The binder covered a stretch of beta strands and an adjoining loop on the bacterial small ribosomal subunit protein uS17, a surface where lysines lay among hydrophobic and aromatic side chains. The binder itself was a 94-residue miniprotein that laid two helices across this surface.

Target sequence: MERNSRKVIIGNVVSNKMDKTIVVEVATFVSHPLYKKQMKKTTKFKAHDENNECLIGDRVKIMETRPLSREKRWRLVEILERVK

Starting binder sequence: HELEEEIEEDEAEIARLMARFFRVAGQFEASNDEFDAKREAIMDMGDSKEADRLYERTSKAHEATQDRLLAEMDELSAQVIAVRARLRRRRAQQ

Predicted starting complex, target first:
Amino acid sequence: MERNSRKVIIGNVVSNKMDKTIVVEVATFVSHPLYKKQMKKTTKFKAHDENNECLIGDRVKIMETRPLSREKRWRLVEILERVK
Amino acid sequence: HELEEEIEEDEAEIARLMARFFRVAGQFEASNDEFDAKREAIMDMGDSKEADRLYERTSKAHEATQDRLLAEMDELSAQVIAVRARLRRRRAQQ
Repeated sequence: MERNSRKVIIGNVVSNKMDKTIVVEVATFVSHPLYKKQMKKTTKFKAHDENNECLIGDRVKIMETRPLSREKRWRLVEILERVK
Repeated sequence: HELEEEIEEDEAEIARLMARFFRVAGQFEASNDEFDAKREAIMDMGDSKEADRLYERTSKAHEATQDRLLAEMDELSAQVIAVRARLRRRRAQQ
């Protein structure tokens, strides 16, 4: 990574209603020394989908980018798995 | 005698902090289960602006709850670690 500031994350598309915009739900798993199980932390992100190609349920890779709007700071890189 | 009492107090404090920690961890897991159920119900509402707004509100509230509970767990963990270190030093004085 050129600056070590660009992040790539994987999640599931939960909305595609806005033009060229998807909402992606991302789960990360954290562990805590006192709690011996992994804990699921869920976050949502808005990402740019230039060609409106994502469907709700798709598993996608998104990458951090310059802010495209107040809330849209990610863009679609790849659809990893299509919803059935 | 005084040292022994301090050791017993530290042991009791650790137990109390651990009980609180596991209670908060349970709340975190319950909150995740609740959010998963709400997400599924929202997705079943079909494709609408109302469903999208409800998801936005629900997910934002869930993220805030997660952050709060994790911060509380982090704080309790730090307290347990500190008391355990103090207990270790006191036991070494016996």

All structures and outcomes here were computed, and none was checked by experiment. Each variant was built on the working design, the best binder up to that point, and compared with it. Mutations always refer to the binder.

The first variant combined Met18Glu, Asp47Trp and Ser77Leu. Met18 and Ser77 had rested against the target's Leu34, and Asp47 had formed a salt bridge with its Lys17. Bearing these substitutions, the binder was predicted to bind much less strongly. Glu18 hydrogen-bonded to target Tyr35, Leu77 touched Leu34 and Tyr35, and Trp47 moved to Ile56. Binder Phe21, Ala25 and Glu29 all lost contacts with the target loop, so a charge at hydrophobic position 18 may have unsettled that region.

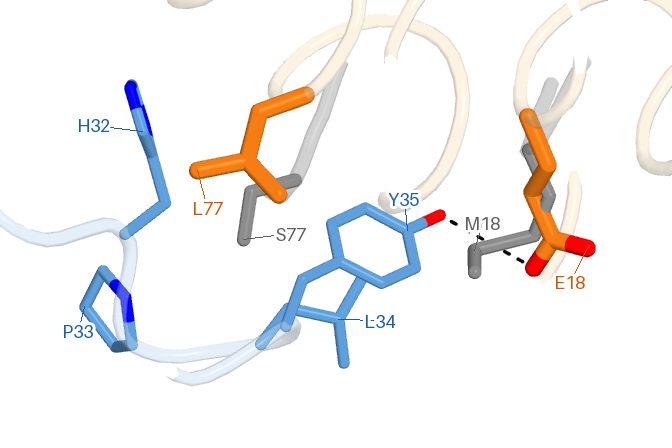
Ser77Leu and Met18Glu beside target His32, Pro33, Leu34 and Tyr35, with old side chains in gray, new ones in orange and target residues in blue. In every panel, a dashed line is a polar contact in that particular model; the text follows the consensus of the predictions, so the two can differ.

Gln66His and Asp67Ser came next, in the second helix. Gln66 had lain against target Lys41 and hydrogen-bonded to the backbone of Thr42, while Asp67 paired with Lys41. The predicted direction of binding was steeply downward. His66 only grazed target Lys40 and Lys41, and Ser67 found no lasting partner, probably costing the helix its polar grip on this strand.

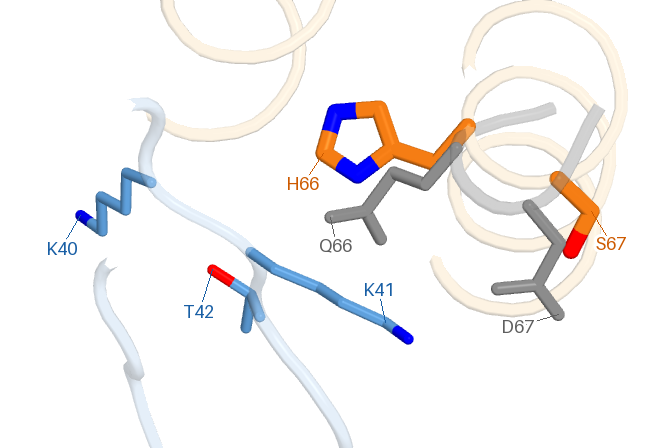
Gln66His and Asp67Ser near target Lys40, Lys41 and Thr42.

Glu29Asp and Glu63Trp altered both helices. Glu29 had engaged the target's Tyr35 and Lys37, and Glu63 its Thr43 and the backbone of Lys44. Applied together, they yielded a far looser predicted binder. The complex could not be modelled reliably, leaving no new contacts to interpret.

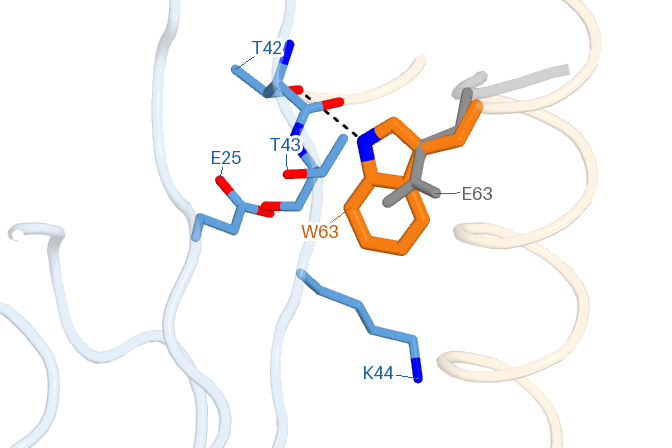
Glu63Trp with target Glu25, Thr42, Thr43 and Lys44.

Ala51Arg was paired with Tyr55Thr. Ala51 had made no lasting contact, whereas Tyr55 touched target Val14 and hydrogen-bonded to Glu25. Under these mutations, predicted affinity went up, and the variant became the working design. Thr55 sat against target Val14 and Ile56, binder Asp52 also reached Ile56, and Arg51 brushed Ile56, Val83 and Lys84. The small, branched threonine may have let the helix settle onto this hydrophobic patch, though the arginine could share the credit.

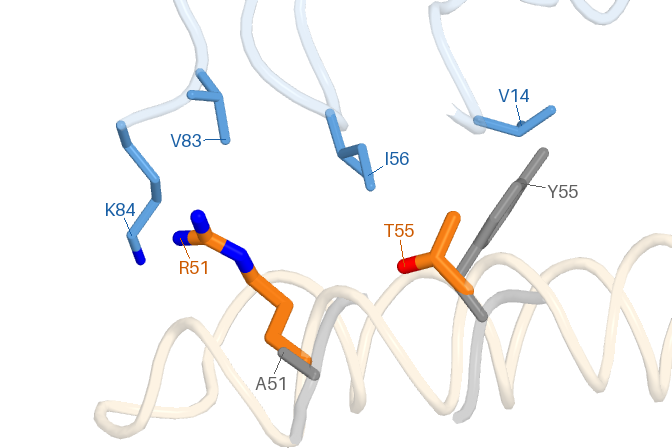
Tyr55Thr and Ala51Arg near target Val14, Ile56, Val83 and Lys84, with the old binder laid onto the new pose.

His62Asn and Ser77His replaced a histidine that skimmed target Thr42 and the serine beside target Leu34. They left the binder about equally good in the prediction and were not kept. Asn62 remained marginal, while His77 spread over target His32, Pro33 and Leu34. Contacts lost elsewhere, including binder Leu70 with target Met39, may have offset the wider coverage.

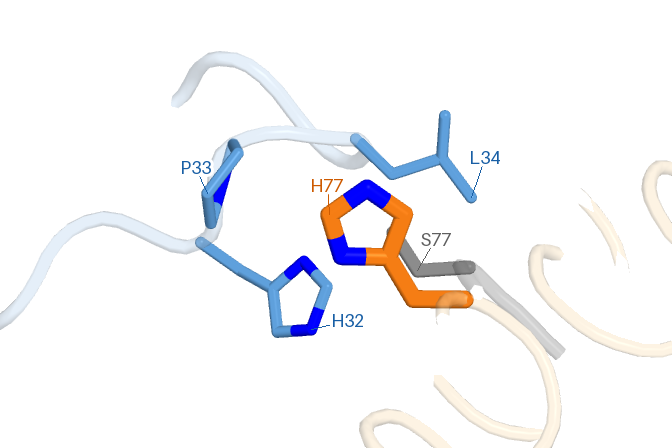
Ser77His against target His32, Pro33 and Leu34.

Ser77His was tried again with Asp36Glu and Lys60Asp. Ser77 still touched target Leu34, Asp36 had paired with target Lys40, and Lys60 had been at the fringe of target Lys44. With these substitutions, the binder was expected to bind more strongly, and all three entered the working design. Glu36 kept the salt bridge, His77 again covered the loop, and Asp60 formed a new bridge with Lys44. Turning a like charge into an opposite one was a plausible source of the gain, although it was not tested alone.

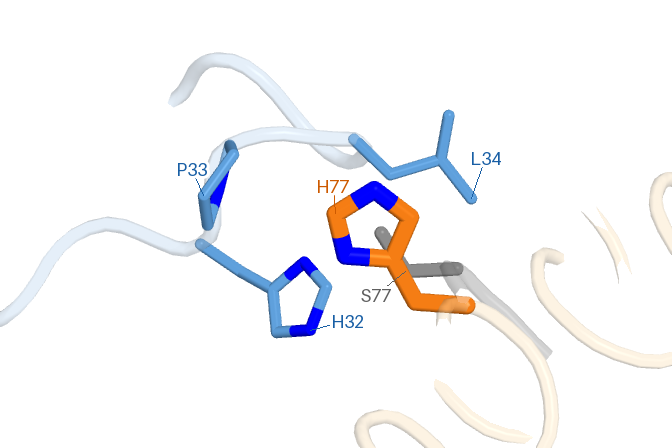
Ser77His alongside the target loop residues His32, Pro33 and Leu34.

Arg51Ala and Glu56Asp followed. Arg51 had lightly touched target Val83 and Lys84, and Glu56 had bridged to target Lys17. Predicted binding moved sharply downward. Ala51 made no steady contact, and the shorter Asp56 switched to target Lys44. Binder Thr55 lost target Ile56, and Ser59 lost Val14 and its hydrogen bond to Lys44, suggesting that preserving a charge did not preserve the local fit.

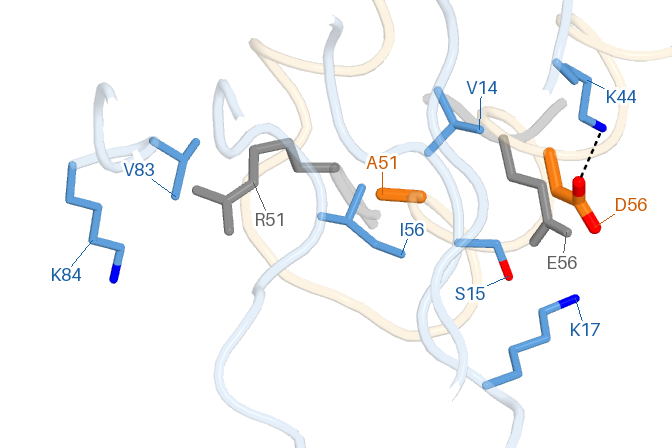
Glu56Asp and Arg51Ala among target Val14, Ser15, Lys17, Lys44, Ile56, Val83 and Lys84.

Another variant carried Ala25Val, Glu29Asp and Met73Lys. Ala25 had touched target Tyr35, Glu29 had hydrogen-bonded to it, and Met73 had lain against target His32 and Met39. The combination yielded a much looser binder in the model. All three kept their partners, and Val25 added Met39, but binder Asp74 lost its bond to His32 and His77 left Pro33. Crowding by valine or a lysine charge in hydrophobic surroundings could have been responsible.

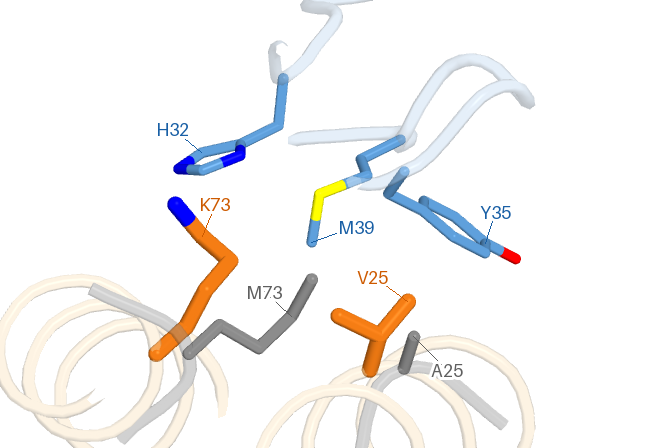
Met73Lys and Ala25Val near target His32, Tyr35 and Met39.

Arg51Ala was then combined with His77Ala, trimming the arginine near target Val83 and Lys84 and the histidine over target His32, Pro33 and Leu34. Under this pair, computed affinity went down. Ala51 had no steady partner and Ala77 reached only Leu34. Reduced coverage at the two ends of the interface was a likely cause.

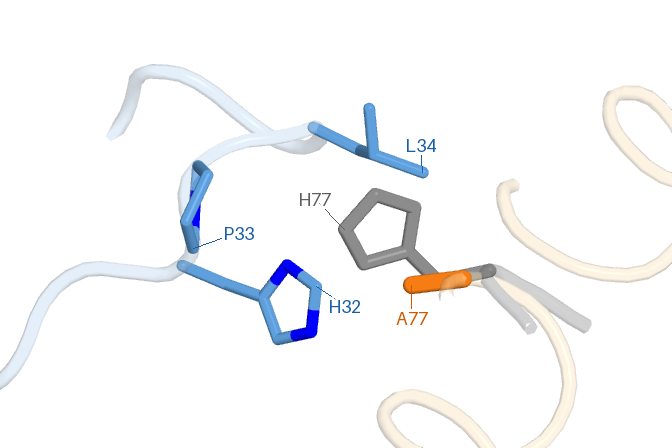
His77Ala beside target His32, Pro33 and Leu34.

Glu29Ala, Phe35Met and Gly46Lys were introduced together. Glu29 had bonded to target Tyr35 and Phe35 had leaned on target Glu25, while Gly46, in the binder's loop, had no regular partner. They left a much weaker predicted binder. None of the new residues held a contact, so the lost hydrogen bond and aromatic packing probably went uncompensated.

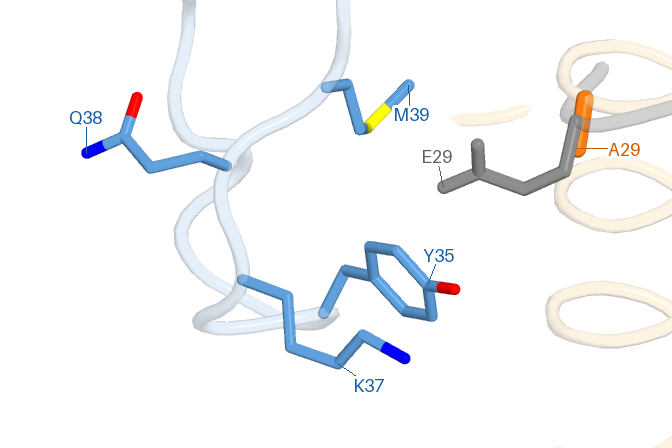
Glu29Ala near target Tyr35, Lys37, Gln38 and Met39.

Ala25Leu and Phe28Arg changed the alanine against target Tyr35 and the ring lying on target Met39 and Lys40. Carrying both, the binder was modelled as binding far less strongly. Leu25 reached Tyr35 and Met39, and Arg28 bonded to the Lys40 backbone, but the binder shifted, breaking hydrogen bonds made by its Glu29, Asn32 and Gln66. Extra bulk at 25, or a positive charge replacing the ring beside a lysine, may have displaced it.

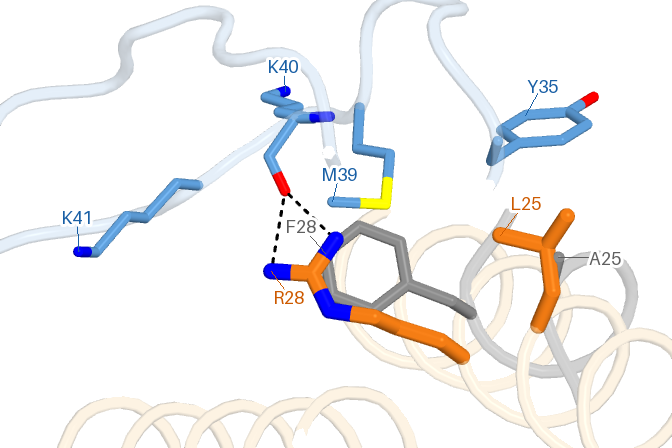
Phe28Arg and Ala25Leu with target Tyr35, Met39, Lys40 and Lys41.

Ser59Asp, Gln66Thr and His77Phe ran along the second helix. Ser59 had touched target Val14 and bonded to Glu25 and Lys44, Gln66 had bonded to the backbone of target Lys40 and Thr42, and His77 had covered the loop. The computed direction was strongly downward. Phe77 kept the histidine's partners, but Thr66 traded the backbone bonds for a bond to Lys41. Asp59 bridged to Lys44 while sitting near the like-charged Glu25. That repulsion and the lost backbone bonds were the likelier causes.

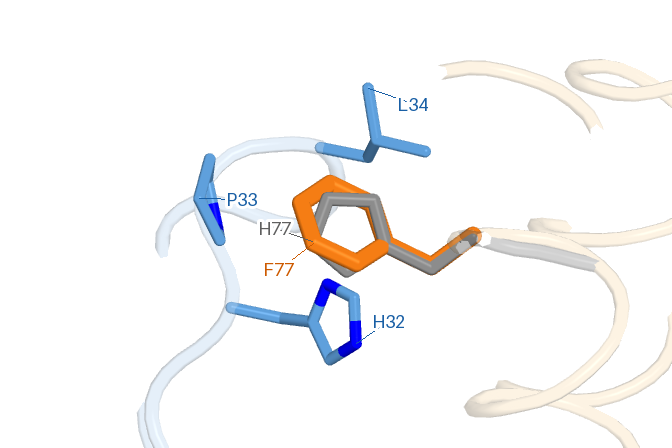
His77Phe at target His32, Pro33 and Leu34, with the old binder laid onto the new pose.

Ser59Asp recurred with Phe28Gln and Asp74Asn. Ser59 had sat among target Val14, Glu25 and Lys44, Phe28 had covered target Met39 and Lys40, and Asp74 had bonded to target His32. This set yielded a far looser predicted binder. No dependable binding arrangement emerged, so contacts could not explain the result.

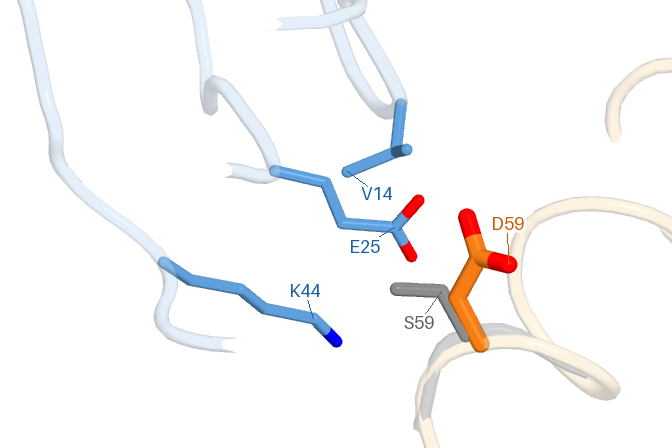
Ser59Asp near target Val14, Glu25 and Lys44, with the variant laid onto the earlier design's pose.

Arg39Gln and His77Asp replaced the arginine paired with target Glu25 and the histidine on target His32, Pro33 and Leu34. Under them, expected affinity fell steeply. Gln39 scarcely reached Glu25, and Asp77 retained only Leu34. The variant had given up a salt bridge and put a charge beside a leucine, and either could have been costly.

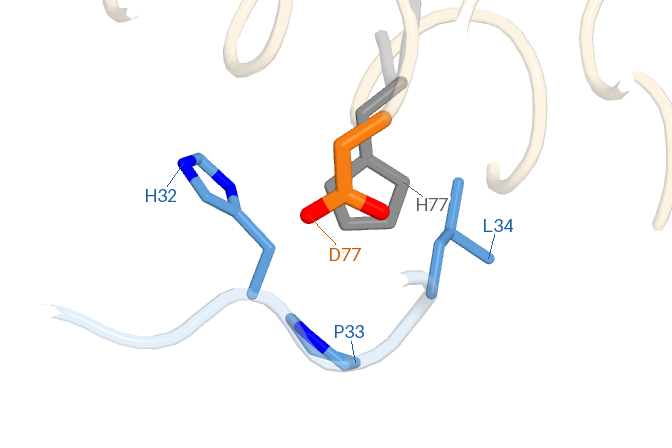
His77Asp next to target His32, Pro33 and Leu34.

Phe21Tyr and Glu56Met changed the ring against target His32, Leu34 and Tyr35 and the glutamate paired with target Lys17. They left predicted binding about as good as before and were not adopted. Tyr21 added hydrogen bonds to His32 and the backbone of Pro33 and Tyr35, while Met56 exchanged the salt bridge for contact with target Val14, Val23 and Lys44. Gains and losses may have cancelled, or both mutations may have been neutral.

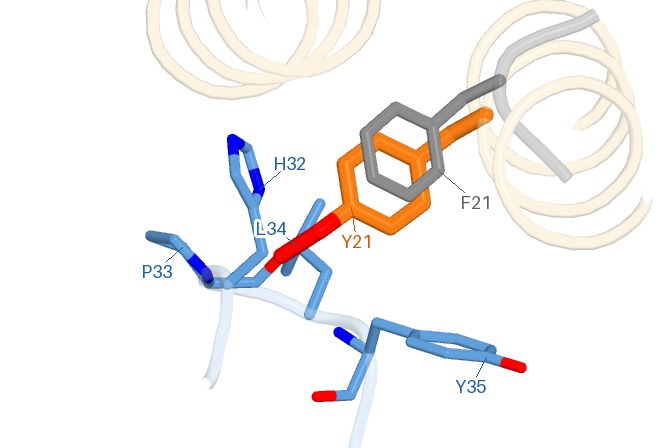
Phe21Tyr against target His32, Pro33, Leu34 and Tyr35.

Glu63Asp, Gln66Asp and Asp67Asn were chemically modest changes. Glu63 had bridged to target Lys44, Gln66 had held the backbone of target Lys40 and Thr42, and Asp67 had bridged to target Lys41. With them, the binder was predicted to bind less strongly. Asp63 and Asp66 made only glancing contact, and Asn67 kept a hydrogen bond to Lys41 without the charge pairing. The shorter side chains apparently could not span the gap to the strand.

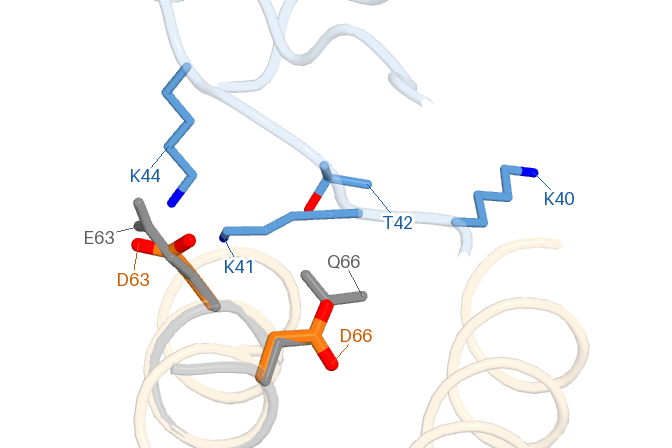
Gln66Asp and Glu63Asp facing target Lys40, Lys41, Thr42 and Lys44.

Glu29Pro and Arg39Lys replaced the partners of target Tyr35 and Glu25, respectively. The modelled direction of binding was downward. Lys39 preserved the salt bridge, whereas Pro29 lost the hydrogen bond and binder Phe28 slipped off target Lys40. Proline, which tends to distort helices, was the more natural suspect.

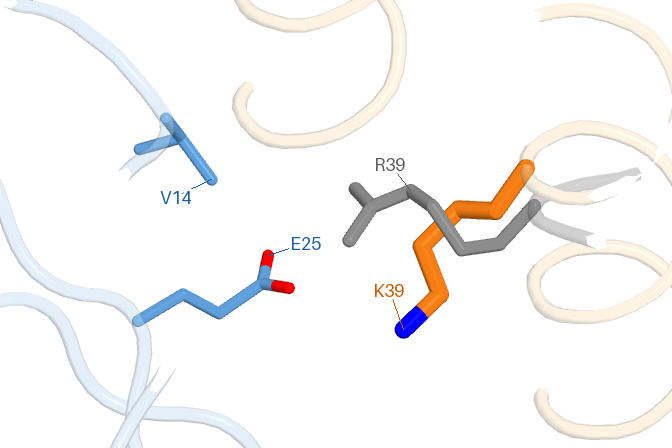
Arg39Lys near target Val14 and Glu25.

Ala25Leu was also tested with Arg39His and Glu56Val. Ala25 had touched target Tyr35, while Arg39 and Glu56 had bridged to target Glu25 and Lys17. Together the mutations yielded a much looser computed binder. Leu25 again added target Met39, His39 turned to Asn12, and Val56 only brushed Val14 and Ile56. Both bridges disappeared, as did that between binder Asp67 and target Lys41. Since Met56 had been tolerated without the Lys17 bridge, the other losses or crowding at 25 may have mattered more.

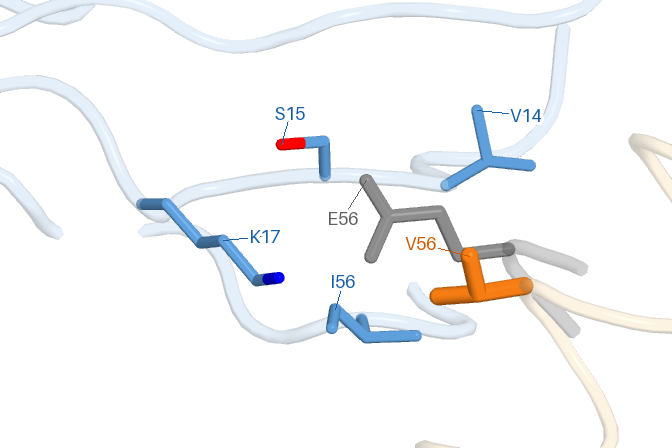
Glu56Val near target Val14, Ser15, Lys17 and Ile56.

The best design overall was the working design carrying Asp36Glu, Ala51Arg, Tyr55Thr, Lys60Asp and Ser77His. It was predicted to bind far better than the starting binder, with a confidently modelled interface.

Final binder sequence: HELEEEIEEDEAEIARLMARFFRVAGQFEASNDEFEAKREAIMDMGDSKERDRLTERTSDAHEATQDRLLAEMDELHAQVIAVRARLRRRRAQQ

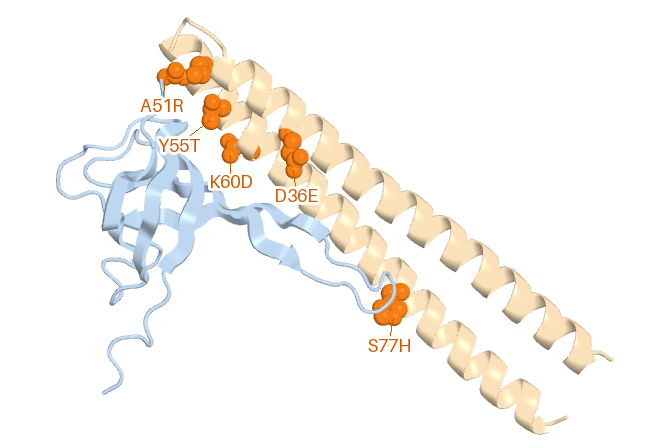
The final complex, with the target in pale blue, the binder in pale orange and side chains that differ from the start as orange spheres.

Because every variant changed several residues, the preferences at single positions remained inferences. Around the target's His32 to Tyr35 loop and Met39, the predictions favored hydrophobic side chains at binder positions 18, 28 and 73, an aromatic ring at 21, a small alanine at 25, histidine at 77, and hydrogen bonds from Glu29 and Asp74. Along the target's Lys40, Lys41 and Lys44, they favored acids at binder positions 36, 60, 63 and 67, with Gln66 long enough to reach the backbone. The target's Glu25 was best served by a positive charge at 39, Phe35 alongside and a neutral serine at 59. Near its Val14 and Ile56, the preference was for compact Thr55 together with Arg51, and a long side chain, glutamate or methionine, at 56. The predictions argued against charges in the hydrophobic patches, bulk at 25, an acid beside target Glu25, proline in the first helix, and shortening the polar side chains that reached the target's strand.